The target is a polymerase nucleotidyl transferase domain-containing protein from the PVC group.

Target sequence: MLENLPAPLLPHADALRQCLEAFDRVMPVQAVYLFGSYARGDARPDSDVDLCIVSEGAERQLEAAARLRHVMWDIWPRPSFTLVPIAPGRLAEKKSCGDHFFKTVLEEGIRLASKN

Starting nanobody, numbered sequentially along its chain: QVQLQESGGGLVQAGGSLRLSCTASGRTSGIIEMGWFRQAPGKEREFVATVDWSGGSTDYADSVKGRFTISRDNAKNTVYLQMNSLKPEDTAVYYCAALAFIRTGLGEEYDYWGQGTQVTVSS

This is the structural model for those sequences.
Amino acid sequence: MLENLPAPLLPHADALRQCLEAFDRVMPVQAVYLFGSYARGDARPDSDVDLCIVSEGAERQLEAAARLRHVMWDIWPRPSFTLVPIAPGRLAEKKSCGDHFFKTVLEEGIRLASKN
Amino acid sequence: QVQLQESGGGLVQAGGSLRLSCTASGRTSGIIEMGWFRQAPGKEREFVATVDWSGGSTDYADSVKGRFTISRDNAKNTVYLQMNSLKPEDTAVYYCAALAFIRTGLGEEYDYWGQGTQVTVSS
């Protein structure tokens, strides 16, 4: 279920929901964080929607990114997405070792979805 | 963007060892994960090994566990694949791959691939 969607993305809410549902069918989606220009509020109309997809199925991040891109192939119209999948344990490790990118995602990102 | 250059491939007899290297250049500060894939003639490209760039956690395909070791040297932007106890079935073109996020104001998908290096294991 989508929450906290910034106003510029409201016209794309149905496409985002469809994509998140498709992602969840191929790997369990524990959380989704919006980061980048839409999260900062400085996006242009043609900016990518930057999504960090937290999933236990994303242990192999390169393969996970490819799988997620594949399942949303037929979902359009939609904005371009940048997908950064990561497993929950890997995300915790990144946080504990001070990874600058994932620290920024967690501190500045907007949580669009989560499972309890 | 990110450029990846592999080295270390070659011909080796079964039971032997090789070490592959892959050096990243360009906008390397955004690297999240690096790894190795391989493609044998007539087969689909398959996952071999990966290492988390900042945290160092690794993962391996079942077919190579115990024989291959991935490691990284962050200071040199280099990932290594030590391949031991090589089998003819390991014959393939080995590709280095990186997942990186590079901000350009417009964002884009960031899976980068090297040109590949041939590994041939003779029986």

All structures and binding effects described here come from computation, not from measurement.

The first variant, Asp59Tyr in CDR2, is predicted to weaken binding. Asp59 forms a salt bridge with the target's Arg60, which neutral tyrosine cannot reproduce, and the model cannot place the variant reliably. The starting sequence remains the working design.

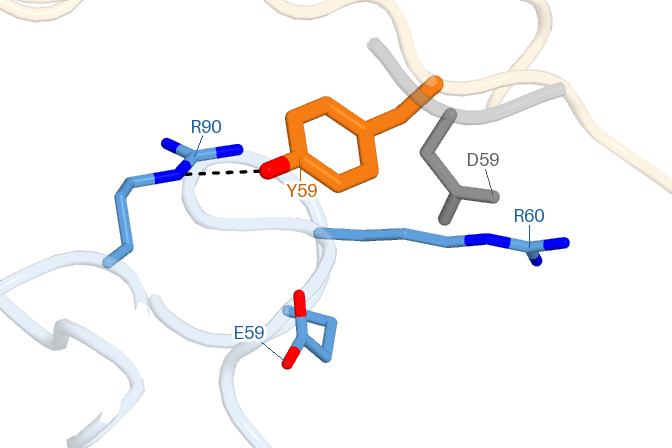
Asp59Tyr near target Glu59, Arg60 and Arg90, with the old side chain gray, the new one orange and target residues blue. These views use one predicted model apiece and draw its polar contacts as dashes; a bond that most other predictions lack is treated as absent in the text.

Ser54Thr + Asp111Ala scores far below the working design and is dropped. Ser54 in CDR2 hydrogen-bonds to the target's Lys94 and Asp99, while Asp111 in CDR3 pairs with its Arg69. Threonine keeps a hydroxyl but alanine loses the charge, making the salt bridge the likelier casualty, though the variant's pose is uncertain.

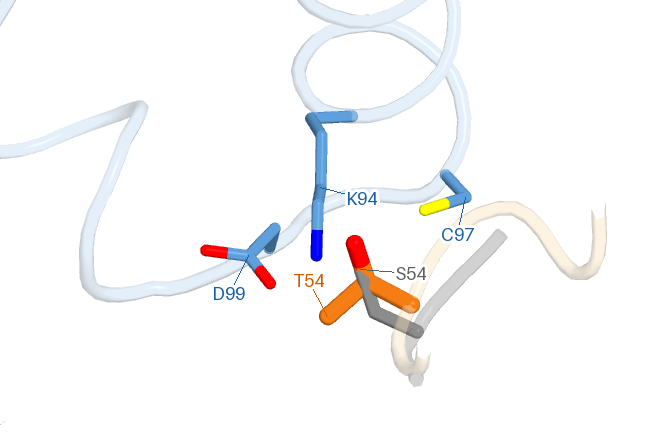
Ser54Thr, overlaid on the earlier pose, with target Lys94, Cys97 and Asp99.

With Leu106Asn + Glu108His in CDR3, the modelled interaction gets stronger, and both mutations are kept. Glu108 only grazes the target's Asp48 and Thr82, whereas histidine rests against both and hydrogen-bonds to them, plausibly suiting an acidic neighbor better. Asn106, like the leucine before it, just brushes target Asp46.

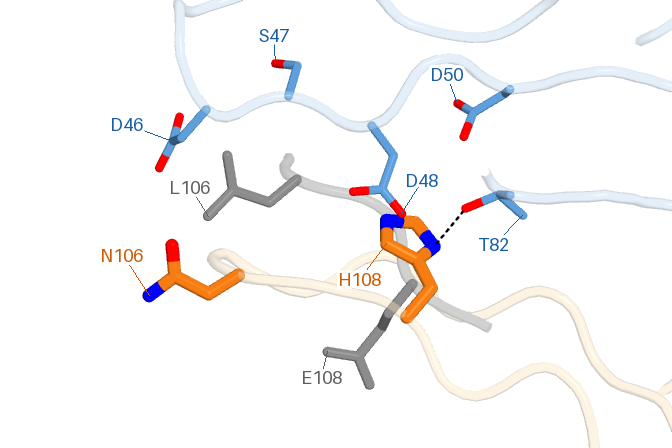
Leu106Asn + Glu108His with target Asp46, Ser47, Asp48, Asp50 and Thr82.

Glu33Ala in CDR1 is expected to be a much weaker binder and is discarded. Glu33 hydrogen-bonds to the backbone of the target's Gln61 and Leu62 and forms a salt bridge with Arg90. A methyl group can do neither, and no dependable pose emerges.

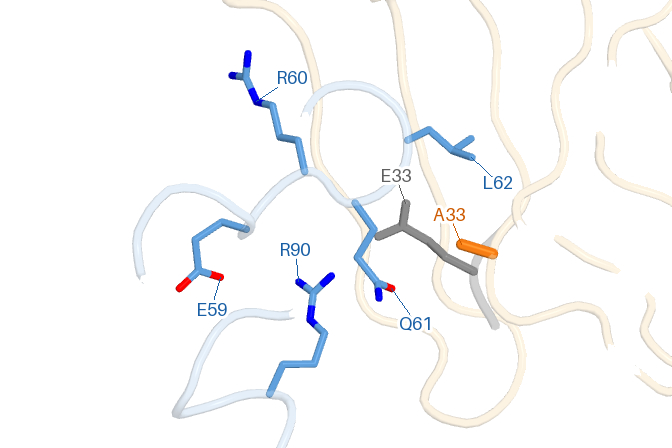
Glu33Ala with target Gln61, Leu62 and Arg90.

Leu99Phe in CDR3 scores above the working design and is carried forward. Leucine lies against the target's Gln61 and Leu62. The larger ring keeps those contacts and also reaches Ala65, Val84 and Pro85, apparently filling a mostly hydrophobic patch more completely.

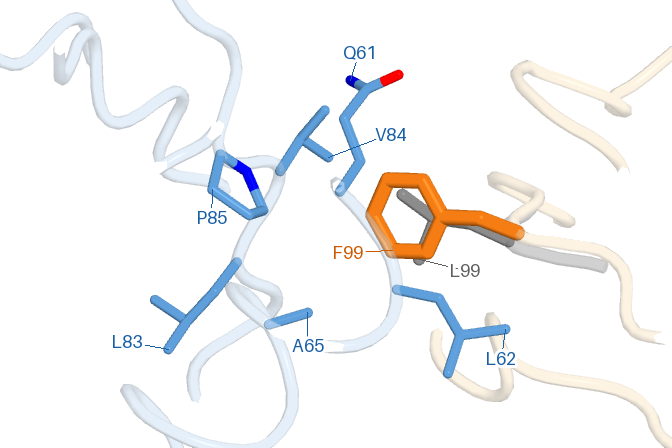
Leu99Phe with target Gln61, Leu62, Ala65, Val84 and Pro85.

Asp52Glu + Asp111Ser is far less likely to bind, by the model, and is set aside. Asp52 in CDR2 forms salt bridges with the target's Arg90 and Lys94, and a longer acid may fit between them poorly. Serine also removes the charge facing target Arg69. With the pose unresolved, either could be responsible.

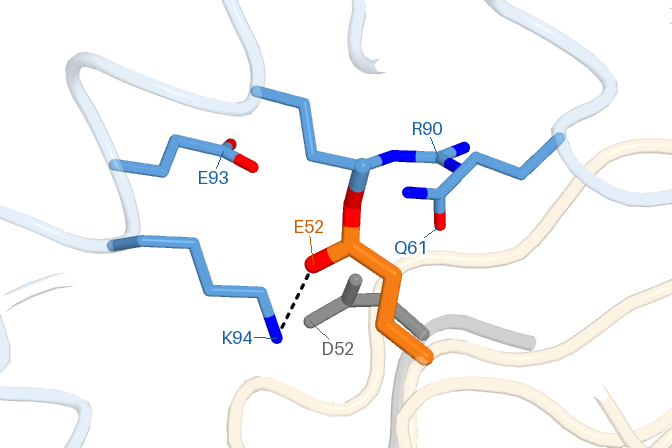
Asp52Glu with target Arg90, Glu93 and Lys94.

Asp52Leu + Phe101Gly is predicted to weaken binding greatly, so the working design stands. Leucine cannot pair with the target's Arg90 and Lys94. In CDR3, glycine removes a ring that sits against the target's Phe35, Asp50, Thr82 and its own Phe101. The variant has no reliable pose, and the two losses cannot be separated.

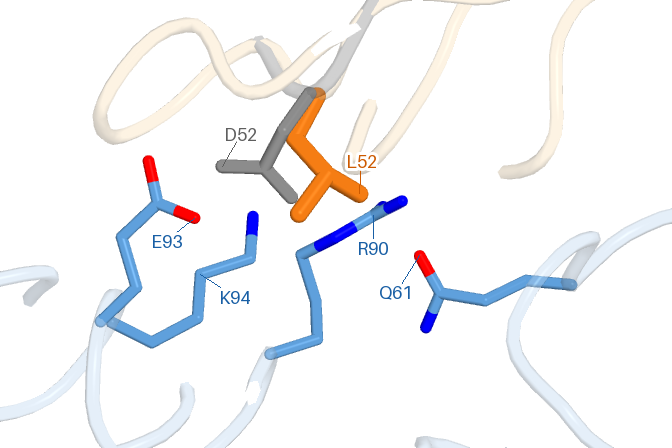
Asp52Leu, overlaid on the earlier pose, with target Arg90, Glu93 and Lys94.

For Phe99Trp + Tyr110Trp, the modelled interaction gets much weaker, and neither mutation is kept. Phe99 already covers its hydrophobic patch, and Tyr110 in CDR3 leans on the target's Arg69 and Thr82. Tryptophan may be too bulky at either site, although the placement is too uncertain to show a clash.

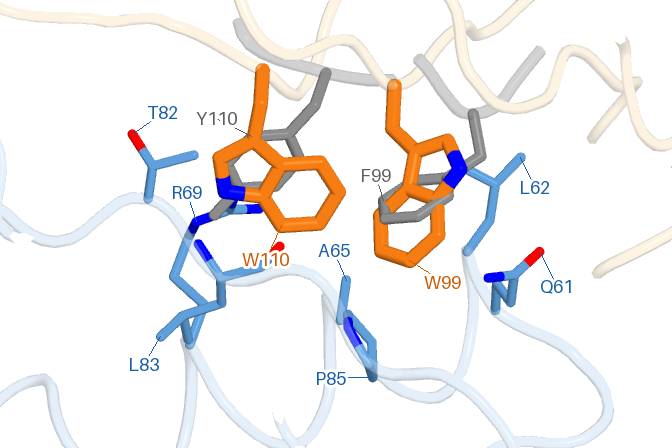
Phe99Trp + Tyr110Trp with target Leu62, Ala65, Arg69, Thr82 and Pro85.

The reversion His108Glu scores far below the working design, so histidine stays. By now His108 only skims the target's Asp48 and Thr82, and the variant cannot be positioned with confidence. Repulsion from Asp48 may contribute, but such light contacts do not explain so large a drop, especially as the starting design has this glutamate.

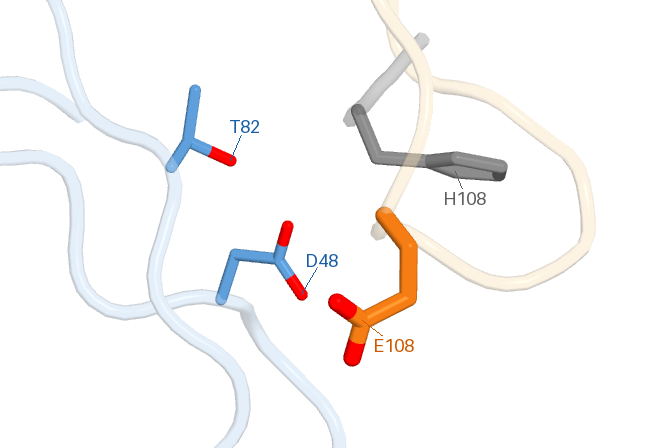
His108Glu, overlaid on the earlier pose, with target Asp48 and Thr82.

Phe99Lys + Asn106Leu is expected to be a far weaker binder and is dropped. Lysine brings a charge to the patch around the target's Leu62 and Val84, which is probably costly. Leucine also replaces an asparagine now resting on target Asp46. No trustworthy pose distinguishes these effects.

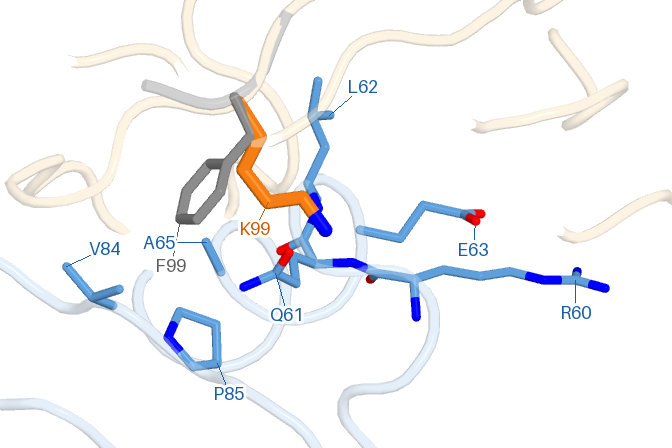
Phe99Lys, overlaid on the earlier pose, with target Leu62, Ala65, Val84 and Pro85.

Ser57Asn + His108Lys is predicted to weaken binding sharply and is not kept. Ser57 in CDR2 hydrogen-bonds to the target's Glu93, an arrangement that asparagine may disturb. Lysine might seem to complement target Asp48, yet the variant finds no convincing pose, and the contacts do not reveal which mutation is at fault.

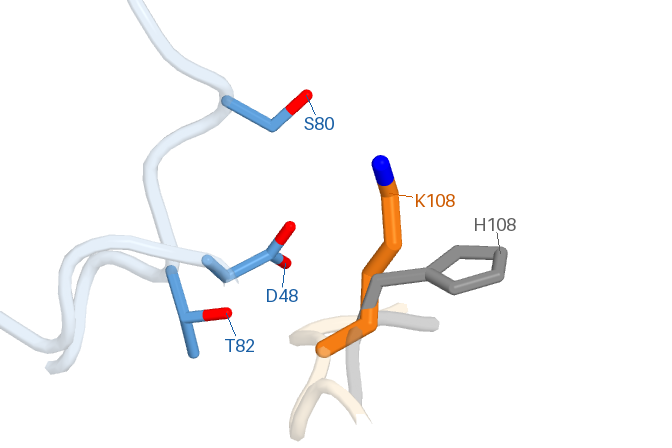
His108Lys with target Asp48, Ser80 and Thr82.

By the model, Gly56Tyr + Asn106His is much less likely to bind, leaving the working design unchanged. Gly56 in CDR2 makes only glancing contact with the target's Glu93, and Asn106 lies against its Asp46. Either new ring could crowd its site, or the loop may need glycine's flexibility, but the pose is too doubtful to tell.

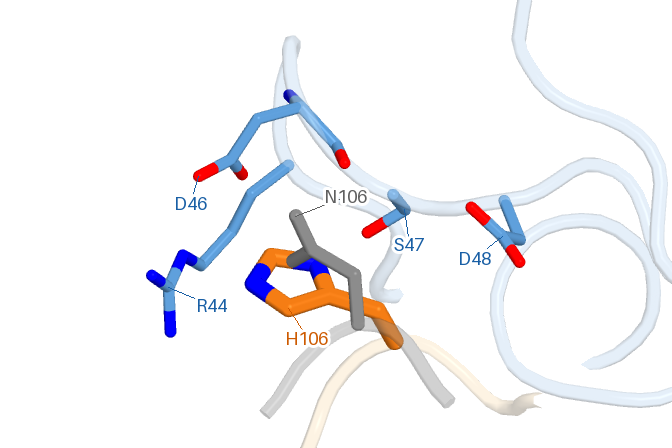
Asn106His, overlaid on the earlier pose, with target Arg44, Asp46, Ser47 and Asp48.

Gly55Ala in CDR2 is predicted to strengthen binding and joins the working design. Glycine hardly meets the target's Glu93 and Cys97, while the added methyl settles against Glu93. The binder's Asp52 is no longer close to that like charge, and its Phe101 gains contact with target Val84, suggesting a small, favorable readjustment.

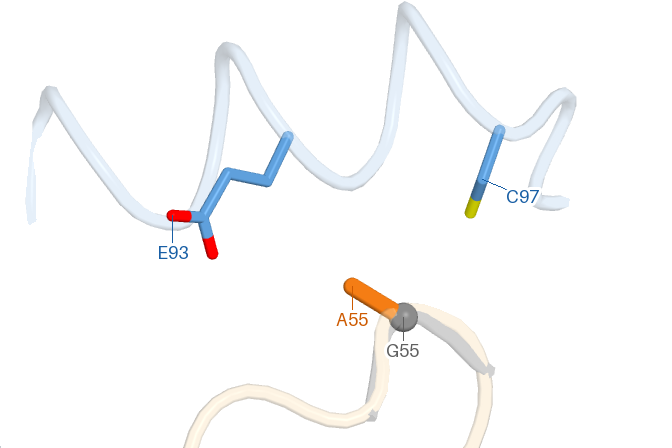
Gly55Ala with target Glu93 and Cys97.

Glu33Asp scores below the working design, and glutamate is retained. Aspartate keeps the salt bridge to the target's Arg90 but loses the contact with Gln61 and the hydrogen bond to its backbone. Together with the alanine result, this suggests that position 33 needs length as well as charge.

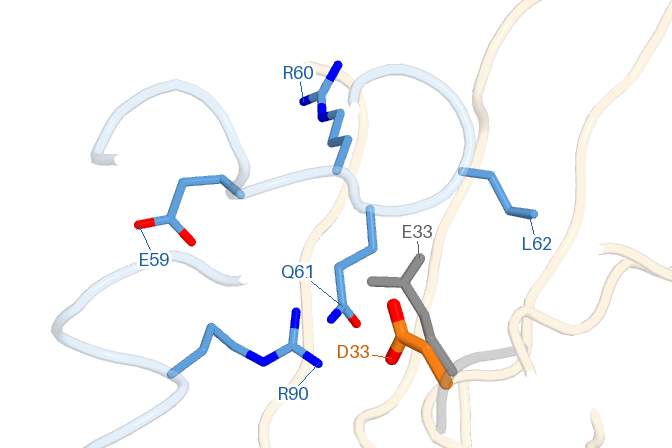
Glu33Asp with target Gln61, Leu62 and Arg90.

Ser54Thr + Phe101Tyr is expected to be a stronger binder and becomes the working design. Thr54 preserves serine's hydrogen bonds to the target's Lys94 and Asp99. Tyr101 keeps most of the ring's contacts, giving up target Val84 but adding a hydrogen bond to Asp50. That bond may explain the gain, though neither mutation is tested alone. Ala55 loses its contact with target Glu93. Threonine's acceptability here points to Asp111Ala as the problem in their earlier pairing.

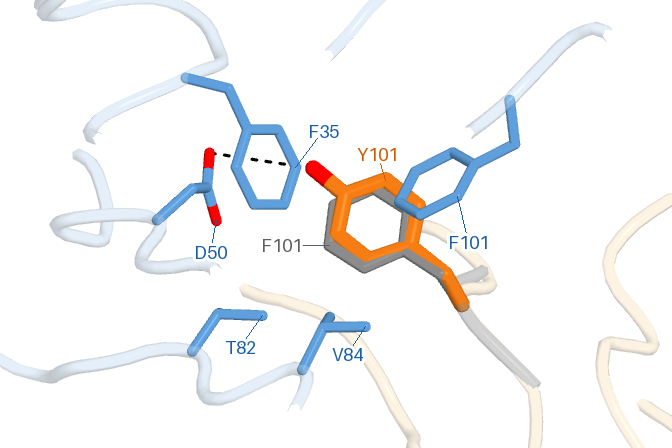
Phe101Tyr with target Phe35, Asp50, Thr82, Val84 and Phe101.

The modelled interaction gets far weaker with Thr54Ile + Phe99Ser, which is discarded. Isoleucine still touches the target's Asp99 but cannot hydrogen-bond to it or to Lys94. Ser99 gains a hydrogen bond to target Gln61 while leaving Ala65, Val84 and Pro85 uncovered, apparently a poor exchange.

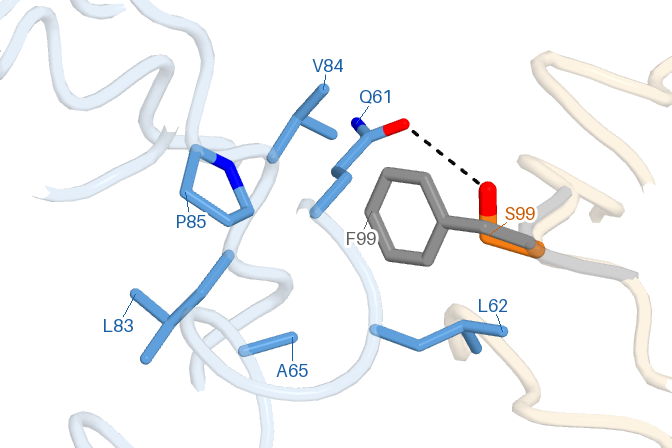
Phe99Ser with target Gln61, Leu62, Ala65, Val84 and Pro85.

Thr54Ser + Tyr110Arg scores below the working design and is not adopted. Ser54 makes the same contacts as threonine. Arg110 hydrogen-bonds to the target's Thr82, but places a positive charge near Arg69, where tyrosine had rested. That repulsion is the likelier cause.

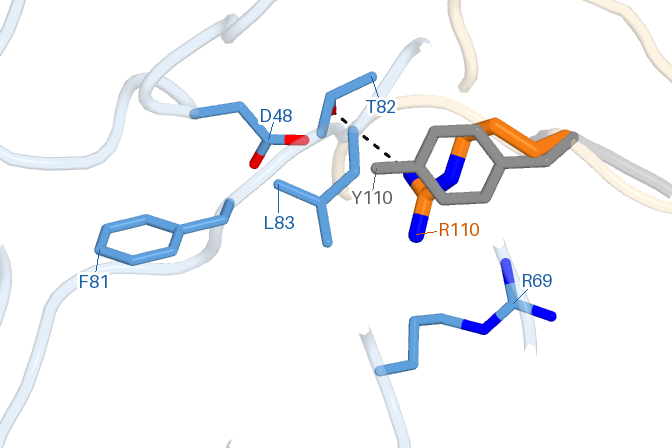
Tyr110Arg with target Asp48, Arg69 and Thr82.

The best design overall carries Ser54Thr + Gly55Ala + Leu99Phe + Phe101Tyr + Leu106Asn + Glu108His. It scores far above the start, and its predicted interface is a confident one.

Final sequence: QVQLQESGGGLVQAGGSLRLSCTASGRTSGIIEMGWFRQAPGKEREFVATVDWTAGSTDYADSVKGRFTISRDNAKNTVYLQMNSLKPEDTAVYYCAAFAYIRTGNGHEYDYWGQGTQVTVSS

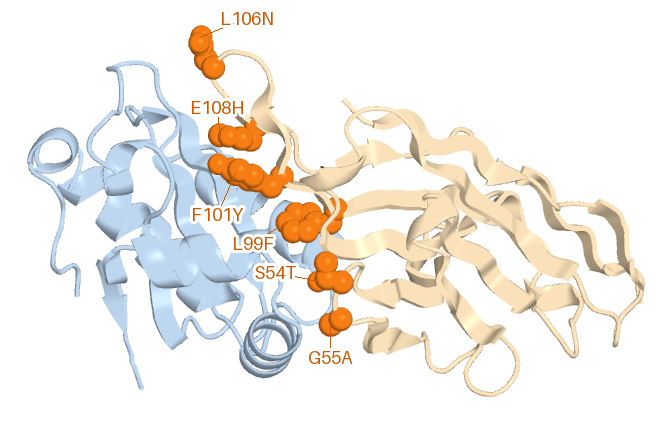
The final complex, with the target pale blue, the binder pale orange and side chains that differ from the start as orange spheres.

Against this target, the predictions favor acidic binder residues facing its basic ones: Glu33 at Arg90, Asp52 at Arg90 and Lys94, Asp59 at Arg60, and Asp111 at Arg69. They favor aromatic rings in CDR3, with Phe99 over the target's Leu62, Ala65, Val84 and Pro85, Tyr101 beside Phe35 and Asp50, and Tyr110 against Arg69. Small hydroxyl side chains appear to suit binder positions 54 and 57, alanine suits 55, and histidine suits 108, near target Thr82.

The predictions argue against neutralizing those acids, shortening Glu33 or restoring glutamate at 108. With less certainty, since these mutations come in pairs, they also disfavor a polar or oversized residue at 99, losing the ring at 101, and a positive charge at 110.